The starting design is a nanobody (VHH) modelled against a DUF3783 domain-containing protein from Bacillota, which it meets with all three CDRs and part of its framework. The structures are predicted, and every statement about binding rests on scores computed from their interfaces, not on measurement.

Target sequence: MQQKSTQKILLFSVAAQKVEKIKALCKNLGISVQQVEKSDYGQKLGAIAGITGFKKDGSRYSGADFPAELLVFSGINSSQMDIFLAEYKKAGIEPIGCKAVVTPDNVFWSADKLFREIFREHLFMNR

Starting nanobody: QVQLQESGGGLVQPGSSLRLSCAASGFTFSKYEMHWVRQAPGKGPEWVSSIGAGGDKINYATSVKGRFSISRDNPSKTLYLQMNSLRPEDSAVYYCARLGGDGTLITKGGRAYRGQGTQVTVSS

Modelled complex:
Amino acid sequence: MQQKSTQKILLFSVAAQKVEKIKALCKNLGISVQQVEKSDYGQKLGAIAGITGFKKDGSRYSGADFPAELLVFSGINSSQMDIFLAEYKKAGIEPIGCKAVVTPDNVFWSADKLFREIFREHLFMNR
Amino acid sequence: QVQLQESGGGLVQPGSSLRLSCAASGFTFSKYEMHWVRQAPGKGPEWVSSIGAGGDKINYATSVKGRFSISRDNPSKTLYLQMNSLRPEDSAVYYCARLGGDGTLITKGGRAYRGQGTQVTVSS
Repeated sequence: MQQKSTQKILLFSVAAQKVEKIKALCKNLGISVQQVEKSDYGQKLGAIAGITGFKKDGSRYSGADFPAELLVFSGINSSQMDIFLAEYKKAGIEPIGCKAVVTPDNVFWSADKLFREIFREHLFMNR
Repeated sequence: QVQLQESGGGLVQPGSSLRLSCAASGFTFSKYEMHWVRQAPGKGPEWVSSIGAGGDKINYATSVKGRFSISRDNPSKTLYLQMNSLRPEDSAVYYCARLGGDGTLITKGGRAYRGQGTQVTVSS
């Protein structure tokens, strides 16, 4: 089992029962799972993920909860992401519609900003 | 193929109520959170409300909280929006939406699935 502090999945606005299903799945894959507290939704994504060089700024998020679930991959390569997604589907866990990867650009964004950008892309852009 | 069909819109006076329905097919409705969005003429779209797959985790835009009520009936694959105390500012085409994207592959995002919408006009 591979366990590293930088290889993790961040979960936002996901119900506790579903988080436990995802943790069970990820234990078998060596992926760390972090349920992010709402009070941290205003923190930089890099700080939430524990990436070297980022620190939380002491503020607490007081805005609305996210109206959809969000899953963020941190430090996970594409082949491991494919395995996770395949195992997720196989396990029959309810889908999470908003997914992102930590990138050199969004690492500086707050989780709230990241969610708003993804949610806008999902809901407001016509097919 | 995902299909969503909104209905129940109409022309009503301020203060009236309307109940919108959204019939879903082509996917396992009970596994997906669902959303209502609206778009007024000449304006960008606005998210209105969401409800979790099991009928919990309900959220509303501040502009409608206390007046609108979202619900779902998973056996009949139907999403609802009860709209009370309607105001002229609520006039829009209303769409039900399901988040898109490939559930087995990572993407930066995906487009939501929406129907053709149902027109709500609140006018004195």

Residues are numbered sequentially along each chain, not by an antibody scheme. The binder's His35, Val37, Pro45, Trp47 and Leu99 cover a target helix bearing Phe119, His122, Leu123 and Phe124. In CDR1, Tyr32 rests on target Pro95, while in CDR2, Ser50 and Lys57 hydrogen-bond to target Pro67 and Ser13, respectively. CDR3 places Ile106 against target Phe73, Met81, Lys99 and Ala100, then runs alongside the target's C-terminal region.

The first step, Y32V in CDR1, is computed to be strongly unfavorable. The tyrosine lies against target Pro95, whereas the valine variant cannot be placed reliably on the target. Aromatic rings stack well on proline, and a short, branched side chain probably cannot reach as far. The starting design remains the parent, the best design so far, on which the next step is made.

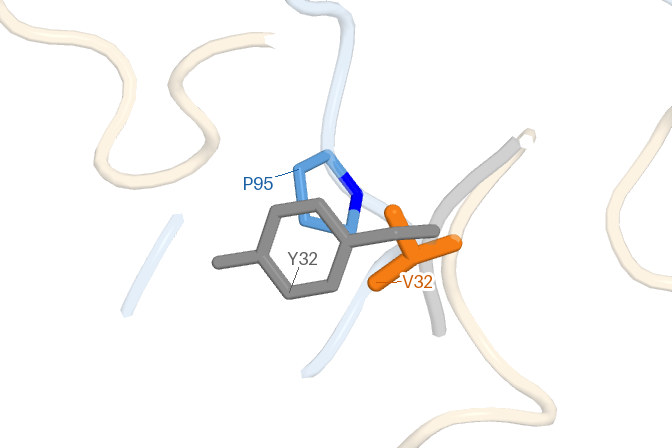
Y32V is shown near target Pro95, with the old side chain in gray, the new one in orange and the target's residues in blue. Here and below, any dashes link polar atoms that lie close in one sampled model; the discussion ignores those that don't recur across predictions.

For S50D/G100Y, the predicted effect is strongly negative. In the parent, Ser50 hydrogen-bonds to the backbone of target Pro67, and Gly100 only grazes target Gly97 and His122. The variant has no dependable binding mode. A buried carboxylate or a crowded tyrosine could be responsible, but the pair does not separate these possibilities.

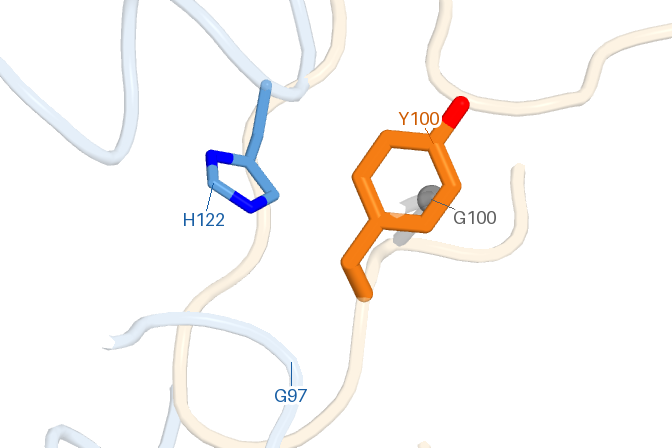
G100Y is shown with target Gly97 and His122, the variant laid onto the parent's pose.

G103D, in CDR3, is predicted to strengthen binding. The glycine makes only marginal contact with target Leu85 and Lys99, while the aspartate lies against target Lys89 and forms a salt bridge with it. Binder Lys31 also gains contact with target Glu94. The benefit plausibly comes from placing a complementary charge at a little-used position, and this variant becomes the parent.

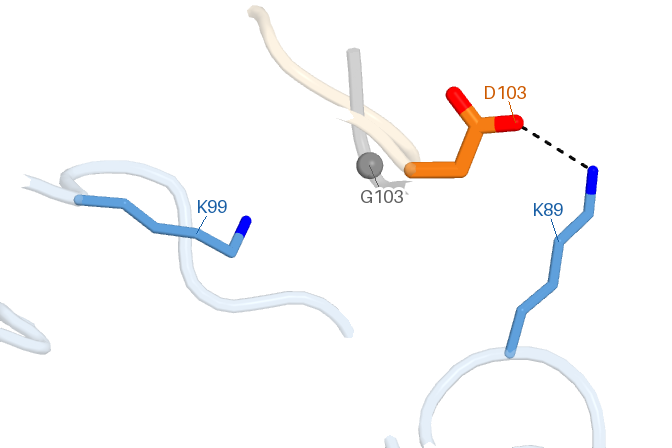
G103D is shown with target Lys89 and Lys99.

Y32W/L99P is far inferior by the score. The parent's Tyr32 contacts target Pro95, and its Leu99 sits against target Gly97, His122 and Leu123; with both replaced, no convincing complex is predicted. Proline would remove hydrophobic reach and constrain the base of CDR3, and tryptophan may be too bulky, although neither can be blamed individually.

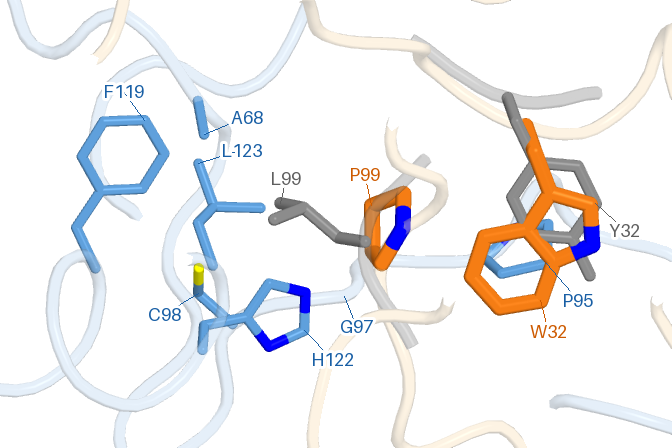
Y32W and L99P are shown among target residues including Pro95, Gly97, His122 and Leu123.

The CDR3 pair I106P/A112S is expected to help. In the current parent, Ile106 touches target Phe73, Met81 and Val101; proline keeps these partners and adds Lys99 and Ala100. Ser112 stays against target Leu123 but lacks the alanine's backbone hydrogen bond to target His122. A rigid ring may seat the loop better on this largely nonpolar patch, though the gain belongs to the pair. Both substitutions are carried forward.

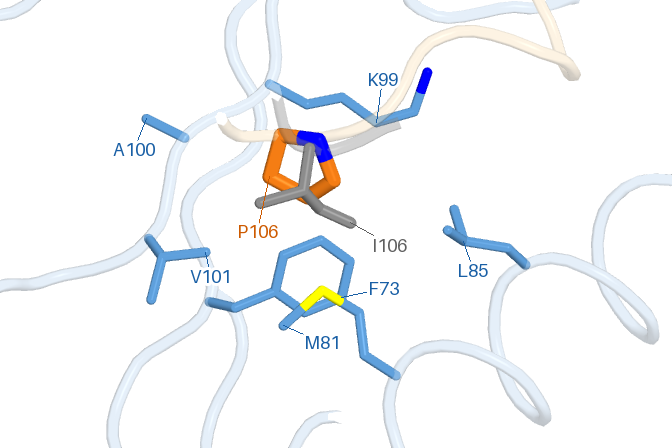
I106P is shown with target Phe73, Met81, Leu85, Lys99, Ala100 and Val101.

S112L is computed to be unfavorable. Leucine retains the contact with target Leu123 and adds backbone hydrogen bonds to target Met125 and Arg127, and binder Lys57 trades its bond to the target Ser13 backbone for a salt bridge with Asp65. However, binder His35 loses target Leu123, and binder Val37 loses target Phe124. Disturbed packing on the helix may outweigh the additions, and serine is kept.

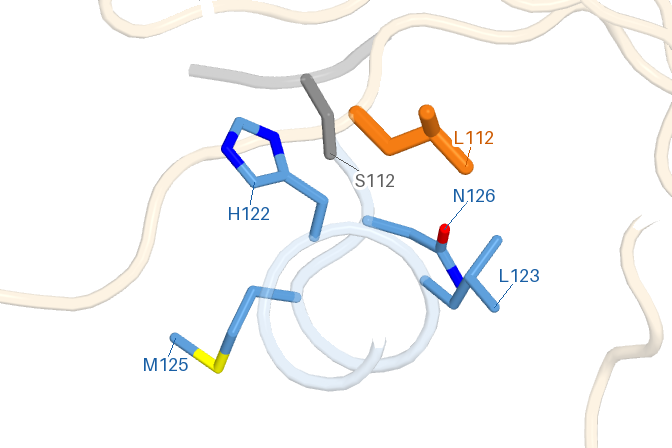
S112L is shown with target His122, Leu123, Met125 and Asn126.

H35W is predicted to weaken binding greatly. The parent's histidine fits against target Phe119 and Leu123, and the tryptophan variant finds no trustworthy placement. The larger indole probably cannot be accommodated in this central part of the interface.

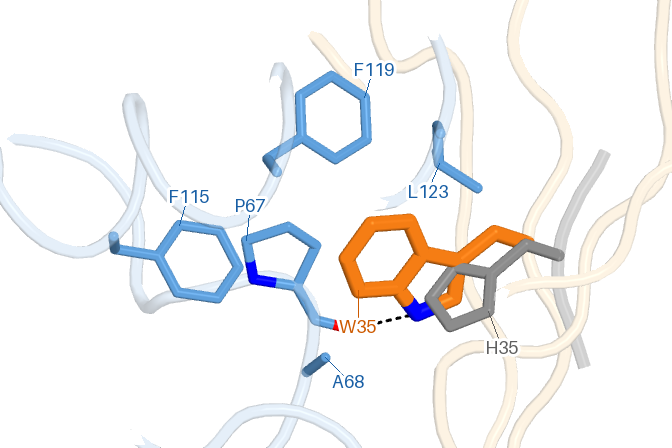
H35W is shown with target Pro67, Ala68, Phe115, Phe119 and Leu123.

In CDR2, K57N has a negative predicted effect. Lysine donates a hydrogen bond to the backbone of target Ser13, a residue that asparagine scarcely reaches. Since both side chains can donate hydrogen bonds, the difference may lie in lysine's length or charge.

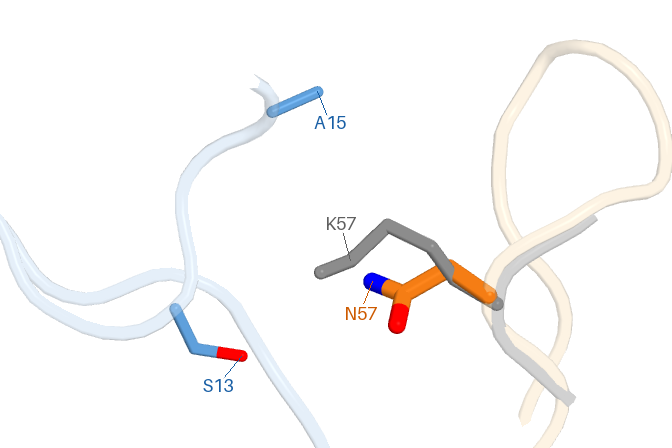
K57N is shown with target Ser13 and Ala15.

L99K is expected to hurt severely. Leucine nestles against target Gly97, His122 and Leu123, but with lysine the prediction settles on no reliable arrangement. Burying a charge without a partner is a likely cause. Although this step and the earlier proline-containing pair probe the site differently, both are consistent with a need for a hydrophobic side chain of leucine's size.

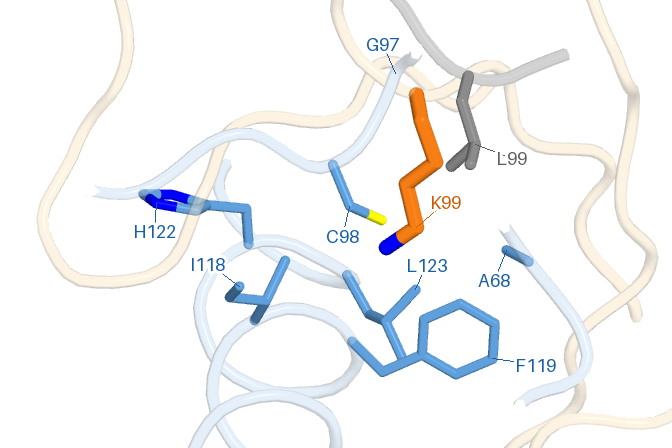
L99K is shown among target residues including Gly97, Phe119, His122 and Leu123.

S50F is inferior to the parent by the score. Phenylalanine still touches target Pro67 but cannot make the serine's hydrogen bond to its backbone, and the binder shifts. Some contacts form, such as binder Leu99 with target Phe119, while binder Glu33, His35 and Val37 lose target Ala68, Leu123 and Phe124, respectively. The site appears to suit a small hydrogen-bond donor.

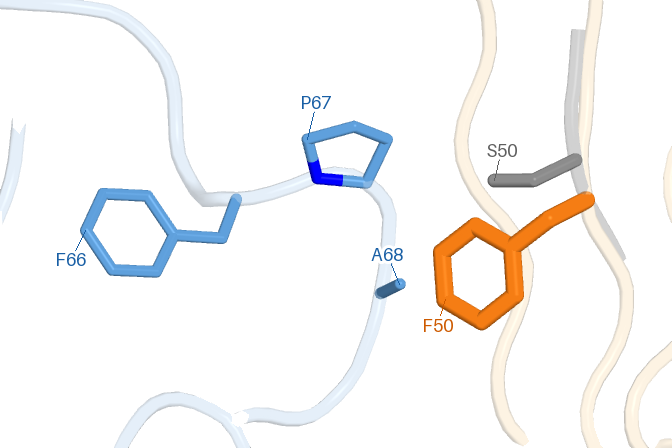
S50F is shown with target Phe66, Pro67 and Ala68.

The substitution H35V is computed to be highly unfavorable. In place of the histidine's packing against target Phe119 and Leu123, there is no credible pose to inspect. Valine may leave a cavity or forfeit a useful polar group. Taken with H35W, this suggests that hydrophobicity cannot substitute for histidine's particular size and shape.

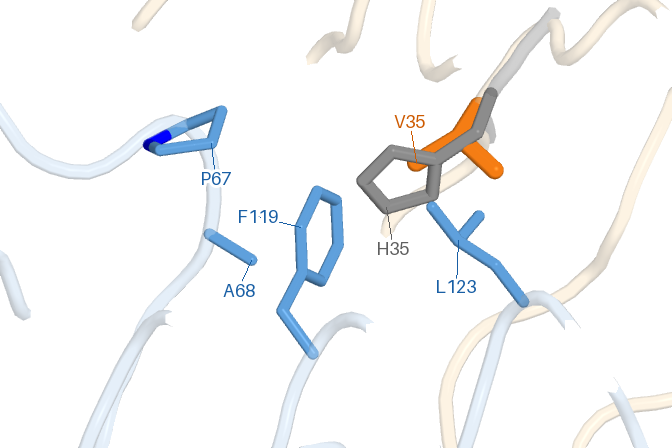
H35V is shown with target Pro67, Ala68, Phe119 and Leu123.

The predicted effect of G100A/T104S is essentially neutral. Binder Gly100 has no persistent partner in this parent, and alanine merely brushes target Arg127. At binder position 104, glancing contacts with target Gly97, Lys99 and His122 give way to an equally faint one with Leu85. These modest changes seem to involve side chains that contribute little, and the parent is retained.

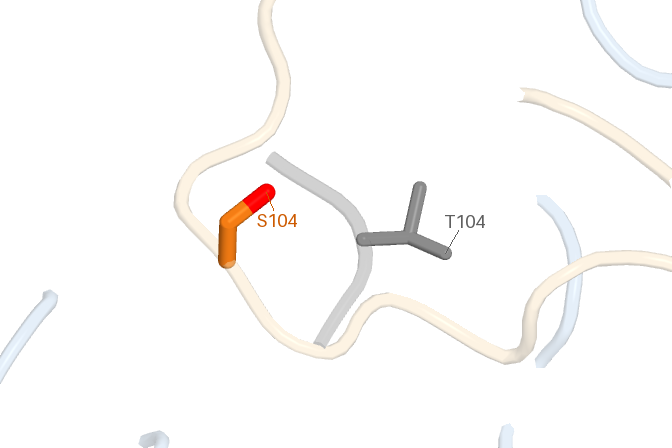
T104S is shown with the old binder laid onto the new pose, and no target residue is near enough to draw.

S112T is predicted to weaken binding. Threonine hydrogen-bonds to the backbone of target His122 and touches Asn126, but gives up the serine's contact with target Leu123, which binder His35 also loses. Binder Arg114 meanwhile approaches the like-charged target Arg127. As with leucine, extra bulk here may unsettle the fit against the helix.

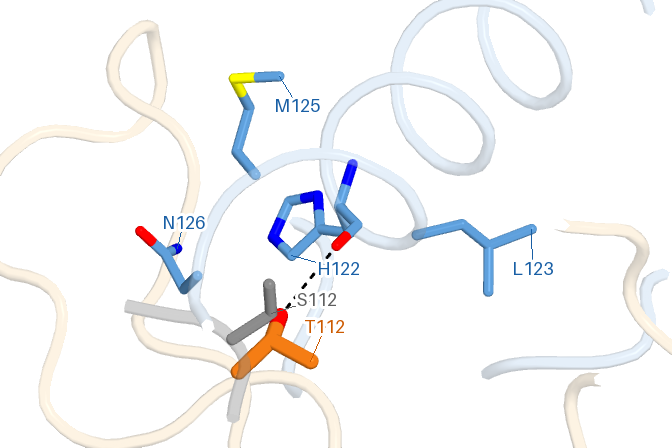
S112T is shown with target His122, Leu123, Met125 and Asn126.

Y32F/P106I is expected to hurt considerably. Phenylalanine preserves the contact with target Pro95, while isoleucine keeps target Lys99 and Ala100 but lacks the proline's contacts with Phe73, Met81 and Val101. Binder His35 and Ser112 both part from target Leu123. These losses point toward a preference for proline, but removal of the tyrosine hydroxyl could also contribute.

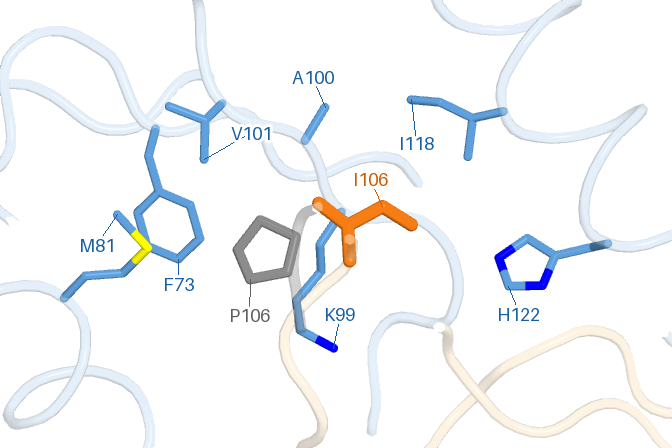
P106I is shown among target residues including Phe73, Met81, Lys99, Ala100 and Val101.

R111F, in CDR3, is computed to be strongly favorable. The arginine only skims target Arg127, whereas phenylalanine lies against both Met125 and Arg127. An aromatic ring suits methionine and a guanidinium group, and it may also relieve repulsion between like charges. Elsewhere, binder Asp103 recovers its salt bridge with target Lys89, binder Leu105 meets target Met81, and binder Ser112 makes a backbone hydrogen bond with target His122. This variant becomes the parent.

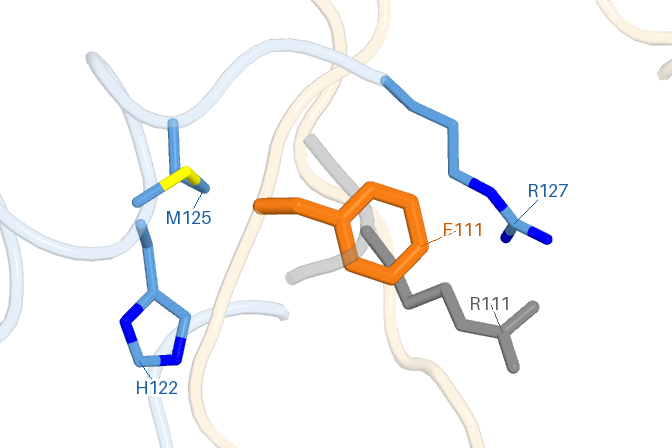
R111F is shown with target His122, Met125 and Arg127.

At the neighboring position, G110F is far inferior by the score. Glycine lightly touches target Glu121, His122 and Met125, while phenylalanine presses on Ile118, Glu121 and His122. New hydrogen bonds appear elsewhere, but binder His35 and Leu99 lose target Leu123, and binder Val37 loses target Phe124. The ring may act as a wedge, gaining local contact at the expense of the hydrophobic center.

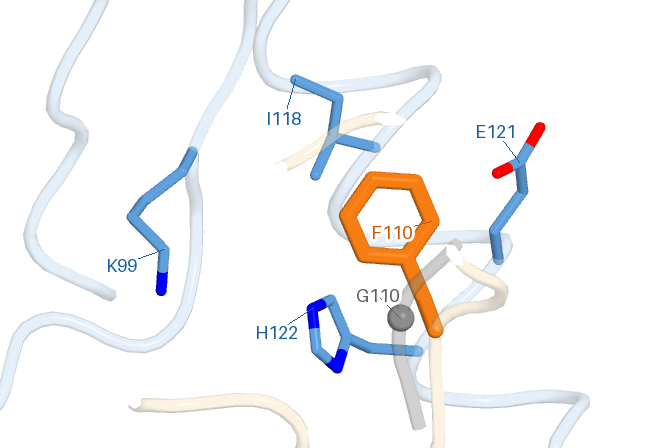
G110F is shown with target Lys99, Ile118, Glu121 and His122.

For D102V, the predicted effect is negative. The aspartate contacts target Pro95 and hydrogen-bonds through its backbone to target Lys99. Valine keeps Pro95 and adds target Tyr88 and Lys89, but the hydrogen bond disappears. Near these lysines, an acidic residue is probably worth more than added nonpolar surface.

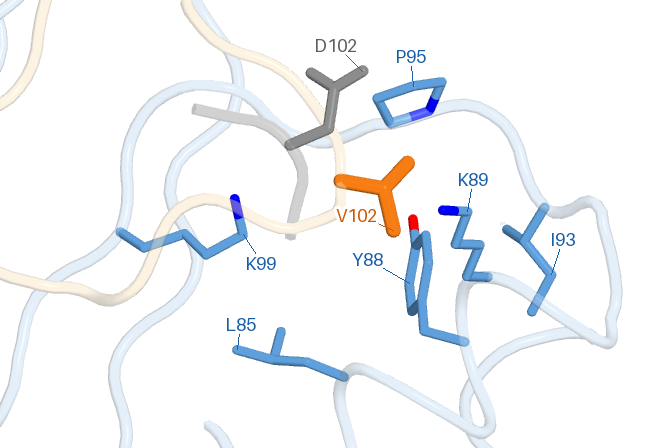
D102V is shown among target residues including Tyr88, Lys89, Pro95 and Lys99.

F111D is predicted to weaken binding. The phenylalanine's contacts with target Met125 and Arg127 vanish, and aspartate finds no lasting partner, despite carrying the charge opposite to that of Arg127. Packing on the helix also rearranges, with binder His35 and Val37 losing target Leu123 and Phe124. The advantage of phenylalanine over arginine therefore seems to involve packing as well as any relief of repulsion.

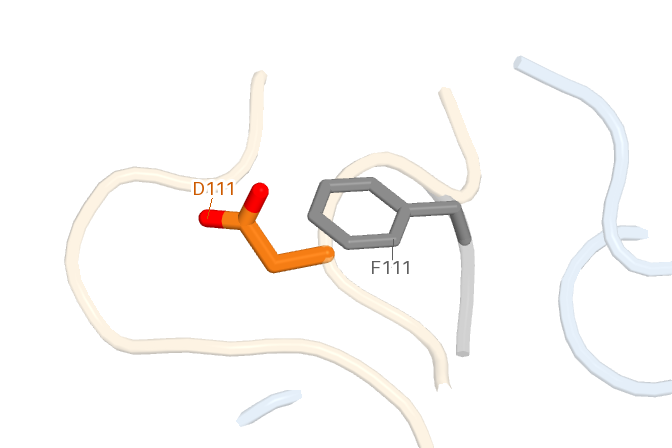
F111D is shown with the old binder laid onto the new pose, with no target residue close enough to appear.

The best design overall is G103D/I106P/R111F/A112S. It is far superior to the starting nanobody by the score, and its interface is predicted with confidence.

Final nanobody: QVQLQESGGGLVQPGSSLRLSCAASGFTFSKYEMHWVRQAPGKGPEWVSSIGAGGDKINYATSVKGRFSISRDNPSKTLYLQMNSLRPEDSAVYYCARLGGDDTLPTKGGFSYRGQGTQVTVSS

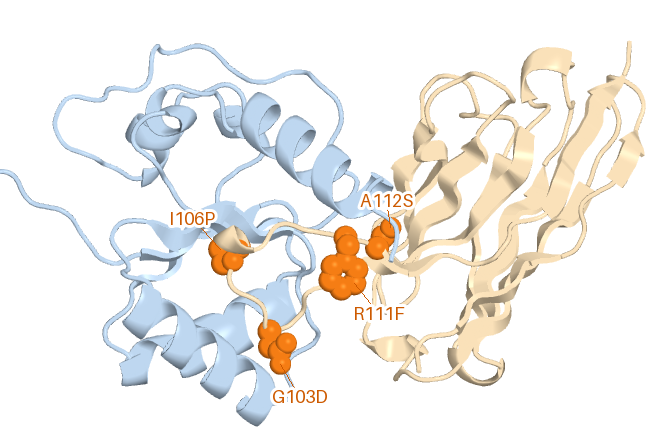
The whole final complex is shown with the target in pale blue, the binder in pale orange and the side chains that differ from the start as orange spheres.

The predictions favor a binder that preserves a close fit over target Phe119, His122, Leu123 and Phe124. That means histidine at binder position 35 and leucine at 99, supported by the framework's Val37, Pro45 and Trp47, which were not varied. Around this center, they favor Tyr32 against target Pro95, a small hydrogen-bond donor at position 50 for the target Pro67 backbone, and the long Lys57 reaching target Ser13.

In CDR3, the predictions favor acidic residues at 102 and 103 near target Lys89 and Lys99, and an aromatic ring at 111 against target Met125 and Arg127. Binder Pro106, on the patch around target Phe73 and Met81, is favored together with a small serine at 112. The changes to avoid are a charge at binder position 99 or 111, a larger or smaller side chain at 35, loss of the ring at 32, and added bulk at 50, 110 or 112. Several inferior variants gain new contacts while separating binder His35 from target Leu123, so additions at the rim are expected to help most when the packing on this helix stays intact.